# An antibody Fv against CutA

CutA is a divalent-cation tolerance protein from Thermus thermophilus. The site addressed here combines a helix bearing charged side chains with neighbouring strands and loops that expose aromatic rings and prolines.

Target sequence: MEEVVLITVPSEEVARTIAKALVEERLAACVNIVPGLTSIYRWQGEVVEDQELLLLVKTTTHAFPKLKERVKALHPYTVPEIVALPIAEGNREYLDWLRENTG

Starting Fv: VH: QVQLVQSGAEVKKPGASVKVSCKASGYTFPIDTIHWVRQAPGQGLEWMGYIFLSDGSTNYHQNFKDRVTMTRDTSISTAYMELSRLRSDDTAVYYCARFLWDLKTLVIKFPWGQGTTVTVSS VL: DIVMSQSPSSLSASVGDRVTITCKSSQSLFRHKMEKSFLAWYQQKPGKSPKLLIYWASTRASGVPDRFSGSGSGTDFTLTISSLQPEDFATYYCQQLRSGYTFGQGTKLEIK

Predicted starting complex, target first:
């Protein structure tokens, strides 16, 4: 099953390092790096705001366990955000390409 | 043991352009970012921007955005910084550097090139 | 831009003295999800490139003597040299790496 994995990262350097590793190691077919993310969240009882980037990772359910471990190894956050969403529908040719370039 | 080696000193007239090179060695290619920092005589350090060596994308400080161009040649592991429409107050030492600290799998190092003196005089 | 303000601009001290240099940022340099402040300290001797001393506000870089220490978090940071040596004559810079890569104006340390 094809998935989009959402990963938030602190910098463009981290984003590029993770993205390249995942694609080169075939843990993802594609990673989009989306700058300009404003994150608002609670930290130790206070609401805080940060600037981050979002990775949109195109992969498969089969690849996800190794992808998750690889991201955790590279990611500087104590508890990195790594959340998978199933792709319900898509352009068939694109999804075929995604599967061929993952695993 | 990462080394950044820069091109030699330049003397330019106002209105000209200068292009400084920075060759990286001791890395597994590709190196992700090269930053450029300048220092006018007797002054502090001024960050100018960076370039990703892998794809050539750049981030320029607003003060330089309309005059600076950063490029690279990955075949020789070299980054370039070109500053156009030079003024006398562009006289400075220009450094290339890496600022890499937030990746778990990389050794934290901030290597700097030896500096390139650019003198702009009429 | 995050503005970095160093003080003092210069100081003179004797070998063996304890020296303190401060740096203040216009915005917090702390990233909660890393539990680190994105602040570095450099030493620069005349005619030389800057040399990294401290990163993440308080972590000493490899090969840096333990007389150099950094402290602080958020917006207020301190570089301390616990027992000044003759080779510590230099200019010291702080740098934020939270948003952009801006430097303080520098602190020139002269040894009496």

Heavy- and light-chain residues carry the prefixes H: and L:, CutA residues have none, and numbering is sequential along each chain. None of these antibodies has been made or assayed; all structures and binding effects are predictions.

## Glutamine in place of H:Ser54

In CDR-H2 of the starting design, H:Ser54 hydrogen-bonds to Lys20. With glutamine, predicted affinity is higher, and the replacement is kept. Glutamine only grazes Lys20 and Glu24, but H:Ile31 now packs against Glu13 and Val14, and H:Tyr50 takes over from H:Thr33 in bonding to Glu13. The benefit may come from this resettling along the helix.

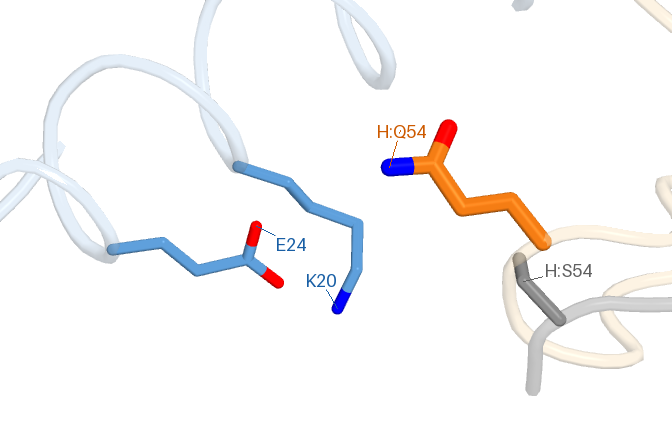
Glutamine (orange) in place of H:Ser54 (gray), with the old binder laid onto the new pose and the target's Lys20 and Glu24 in blue. Each close-up shows one of several predicted models, with close polar atoms joined by dashes; some don't hold up in repeat predictions, and the text doesn't count them.

## Leucine in place of H:Pro30

H:Pro30, in CDR-H1, brushes Thr17 and Leu74. Leucine leaves predicted affinity about the same and is not adopted. It rests against Leu74, but H:Trp101, H:Leu103 and H:Leu106 lose their packing with Pro76, so gain and loss may cancel.

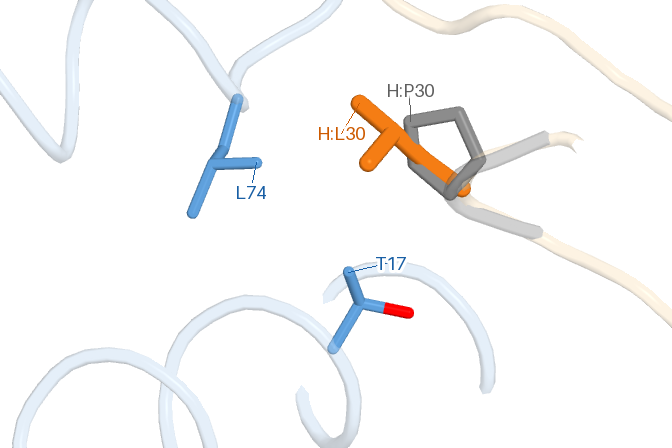
Leucine in place of H:Pro30, with Thr17 and Leu74.

## Isoleucine in place of H:Trp101

In the best design so far, H:Trp101 of CDR-H3 lies against Val14 and Pro76. Isoleucine is disfavored by the calculation. It makes no lasting contact with CutA, which suggests that reaching this nonpolar patch takes the breadth of the indole ring.

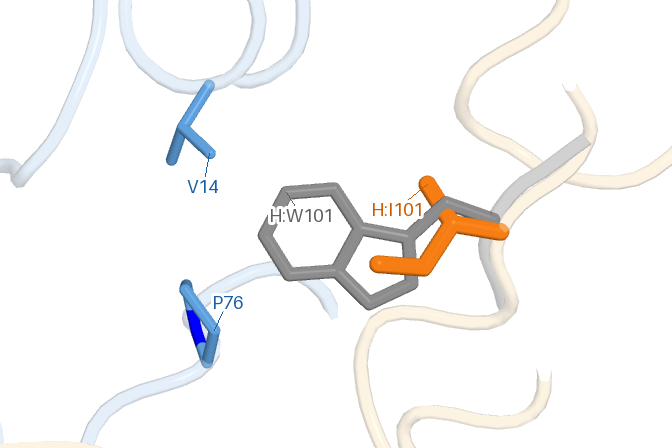
Isoleucine in place of H:Trp101, with Val14 and Pro76.

## Valine in place of L:Arg31

L:Arg31, in CDR-L1, hydrogen-bonds to the backbone of Pro10 and Gln51 and leans on Pro10 and Tyr77. Predicted affinity increases slightly with valine, and this variant becomes the best design so far.

Valine only skims Pro10, Asp50 and Tyr77, and L:Lys33 loses its backbone bond to Thr78. However, H:Phe52 gains packing with Glu13, H:Asp55 a salt bridge to Lys20, and H:Asn59 a hydrogen bond to Glu12. A shorter side chain here may let the heavy chain settle more closely.

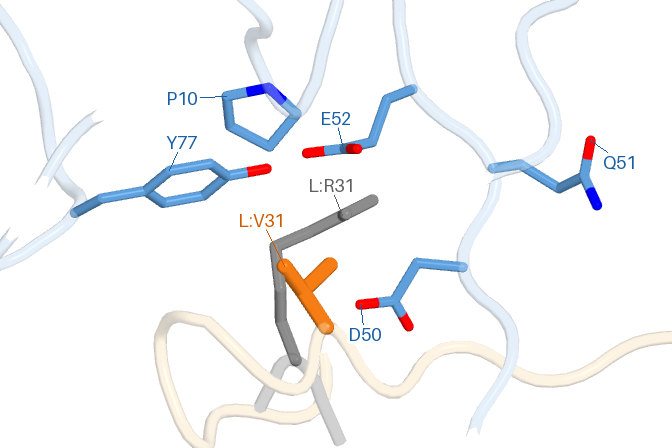
Valine in place of L:Arg31, with Pro10, Asp50, Gln51 and Tyr77.

## Tyrosine in place of L:Phe30, isoleucine in place of L:Val31

Both old residues sit lightly on CutA, L:Phe30 at Asp50 and L:Val31 at Pro10, Asp50 and Tyr77. Together the replacements are predicted to be harmful. Tyrosine stays peripheral, while isoleucine packs against Pro10 and Tyr77. Glu13 gains hydrogen bonds from the heavy chain, but H:Asp55 loses its bridge to Lys20 and approaches the like-charged Glu24, a possible source of the penalty.

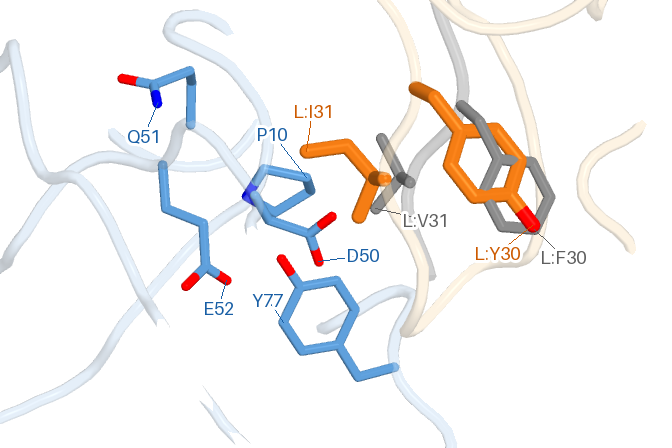
Tyrosine in place of L:Phe30 and isoleucine in place of L:Val31, with Pro10, Asp50 and Tyr77.

## Tyrosine alone in place of L:Phe30

This variant changes only L:Phe30, with its glancing contact to Asp50. Predicted affinity is essentially unchanged, and phenylalanine stays. Tyrosine is just as marginal to the interface. The bridge from H:Asp55 to Lys20 disappears again, as does H:Phe52 packing with Arg16, so losing that bridge seems insufficient to explain the preceding result.

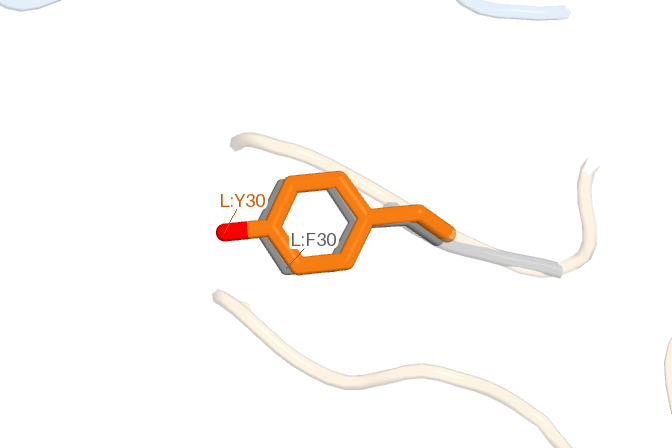
Tyrosine in place of L:Phe30, with no target residue near enough to draw.

## Methionine in place of H:Lys104

H:Lys104, in CDR-H3, hydrogen-bonds to the backbone of Lys72 and His75 and rests on Ala73. Methionine is predicted to be harmless but brings no advantage, so lysine remains. The Ala73 contact survives without the hydrogen bonds. Either these contribute little, or new contacts elsewhere, such as H:Pro30 with Leu74, compensate.

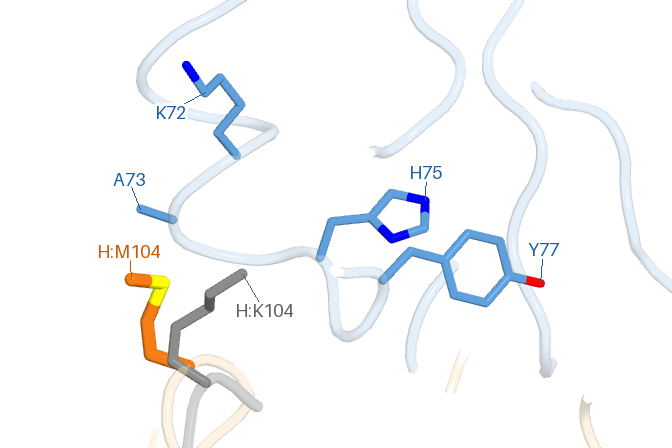
Methionine in place of H:Lys104, with Lys72, Ala73 and His75.

## Aspartate in place of H:Lys104, tyrosine in place of L:Lys33

While H:Lys104 meets Lys72, Ala73 and His75, L:Lys33 of CDR-L1 lies among Tyr41, Trp43 and Tyr77 and forms a salt bridge to Glu52. With both replaced, predicted affinity is far lower.

Aspartate scarcely reaches Ala73, and its negative charge would suit the backbone carbonyls at this helix end poorly. Tyrosine keeps the aromatic neighbours but forfeits the salt bridge. Either change could be costly, and this variant cannot separate them.

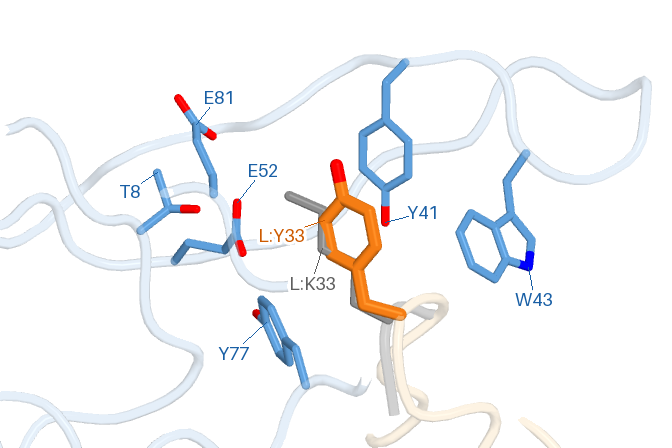
Tyrosine in place of L:Lys33, with Tyr41, Trp43, Glu52 and Tyr77.

## Lysine in place of H:Phe52

The ring of H:Phe52, in CDR-H2, covers Glu13 and Arg16. Predicted affinity decreases with lysine, which forms no salt bridge to Glu13 and only grazes Thr17. Charged side chains have hydrocarbon stems, and a flat ring probably fits these better than a flexible cation that Arg16 could repel.

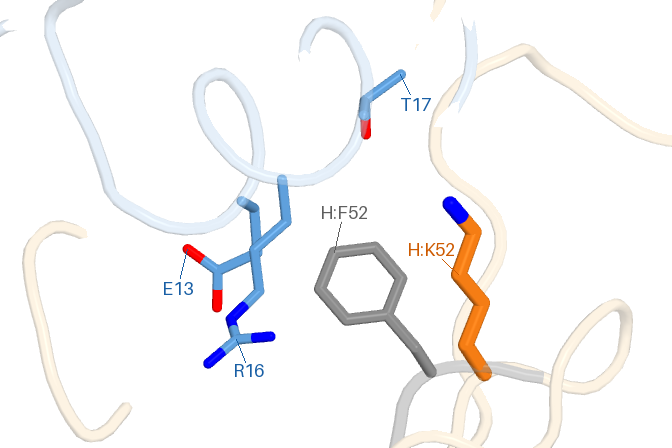
Lysine in place of H:Phe52, with Glu13, Arg16 and Thr17.

## Asparagine in place of H:Tyr50

H:Tyr50, also in CDR-H2, both packs against Glu13 and hydrogen-bonds to it. The calculation disfavors asparagine. Contact with Glu13 becomes faint, and the bond from H:Asn59 to Glu12 is lost. Although an amide can donate hydrogen bonds, this side chain appears too short to stand in for tyrosine.

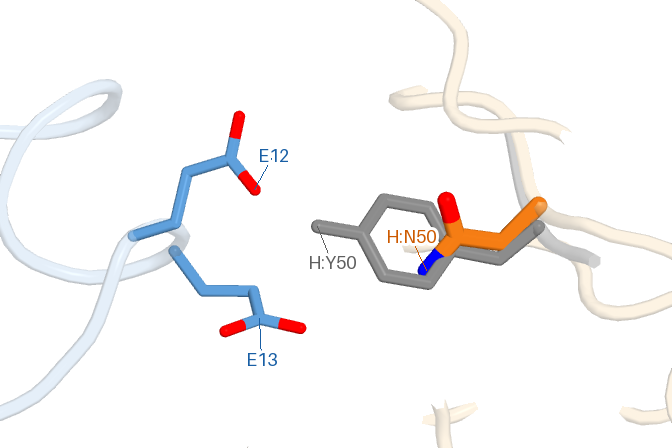
Asparagine in place of H:Tyr50, with Glu12 and Glu13.

## Aspartate in place of H:Ser57

H:Ser57 of CDR-H2 hydrogen-bonds to Arg16. Aspartate is predicted to be harmful, even though it forms salt bridges with Arg16 and Lys20. H:Phe52 loses its packing with Glu13, and H:Ile31 shifts from Glu13 and Val14 to Thr17 and Ala21. The new charge pairing may pull the heavy chain into a poorer position along the helix.

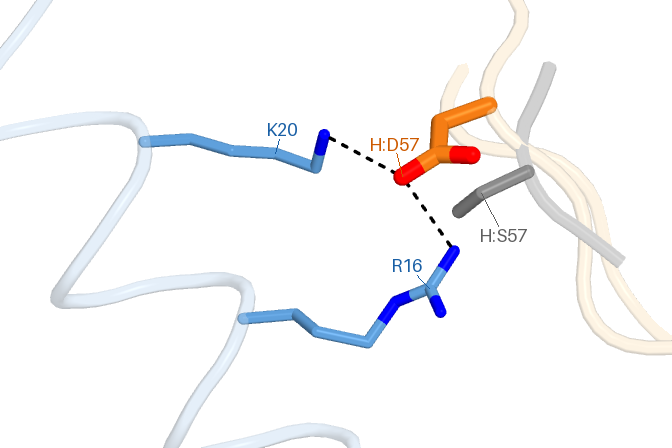
Aspartate in place of H:Ser57, with Arg16 and Lys20.

## Phenylalanine in place of L:Lys33

Here L:Lys33, with its aromatic neighbours and salt bridge to Glu52, is replaced alone. Predicted affinity is lower. Like tyrosine before it, phenylalanine packs against Tyr41, Trp43 and Tyr77 but cannot pair with Glu52, suggesting that the positive charge matters. L:Glu35 also loses its hydrogen bond to Gln44.

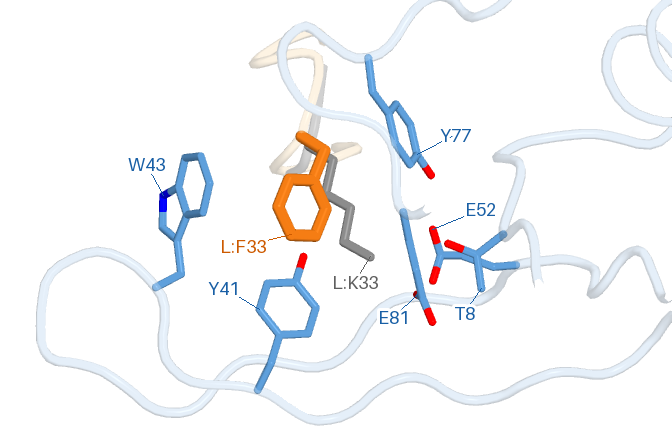
Phenylalanine in place of L:Lys33, with Tyr41, Trp43, Glu52 and Tyr77.

## Isoleucine alone in place of L:Val31

L:Val31 has only slight contact with Pro10, Asp50 and Tyr77. The calculation is about indifferent to isoleucine, so valine is retained. Isoleucine packs more fully against the same residues without evident benefit. Since tyrosine in place of L:Phe30 is also neutral alone, their joint penalty seems to arise from the combination, for reasons the contacts leave unclear.

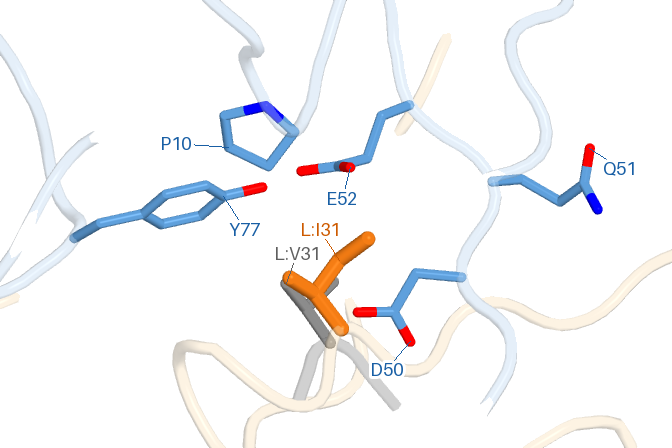
Isoleucine in place of L:Val31, with Pro10, Asp50 and Tyr77.

## Alanine in place of H:Ser57, tryptophan in place of L:Phe38

H:Ser57 hydrogen-bonds to Arg16, whereas L:Phe38 of CDR-L1 has no consistent contact with CutA. Predicted affinity is slightly higher, and both replacements are kept. Alanine rests against Arg16 without a hydrogen bond, and tryptophan reaches Pro10 and Ser11 as L:Met34 lets go of Pro10. The larger ring may fill a gap, but neither replacement is examined alone, so the credit cannot be assigned.

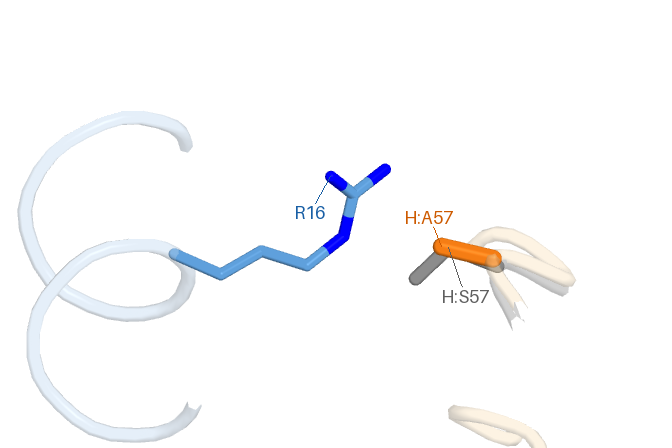
Alanine in place of H:Ser57, with Arg16.

## The resulting Fv

The best design overall has glutamine in place of H:Ser54, alanine in place of H:Ser57, valine in place of L:Arg31 and tryptophan in place of L:Phe38. Its predicted affinity is far higher than that of the starting Fv, and its interface is modelled with confidence.

Final Fv: VH: QVQLVQSGAEVKKPGASVKVSCKASGYTFPIDTIHWVRQAPGQGLEWMGYIFLQDGATNYHQNFKDRVTMTRDTSISTAYMELSRLRSDDTAVYYCARFLWDLKTLVIKFPWGQGTTVTVSS VL: DIVMSQSPSSLSASVGDRVTITCKSSQSLFVHKMEKSWLAWYQQKPGKSPKLLIYWASTRASGVPDRFSGSGSGTDFTLTISSLQPEDFATYYCQQLRSGYTFGQGTKLEIK

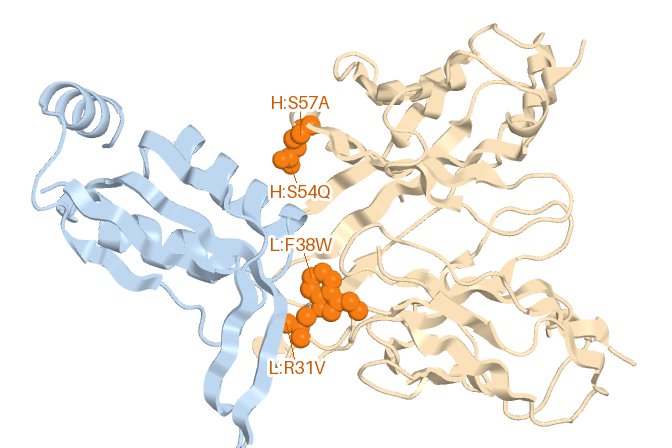
The final complex, with CutA in pale blue, the Fv in pale orange and the side chains that differ from the start as orange spheres.

## What CutA asks of a binder

The predictions favor large aromatic side chains facing the helix: H:Tyr50 bonding to Glu13, H:Phe52 over Glu13 and Arg16, and H:Trp101 spanning Val14 and Pro76. They also favor the long, positive side chain of L:Lys33, which passes aromatic rings to reach Glu52. H:Asp55 pairs with Arg16 and Lys20 in the model, though no variant probes it directly.

A compact nonpolar residue is slightly preferred to arginine at L:31, as is alanine at H:57 together with tryptophan at L:38 over the original pair. Lysine and methionine serve about equally at H:104.

The calculations argue against removing those heavy-chain rings, exchanging the charge at L:33 for an aromatic group, or placing aspartate at H:57. They give no assured reward for an added salt bridge or closer local packing, so each new contact is best weighed against what shifts elsewhere in the interface.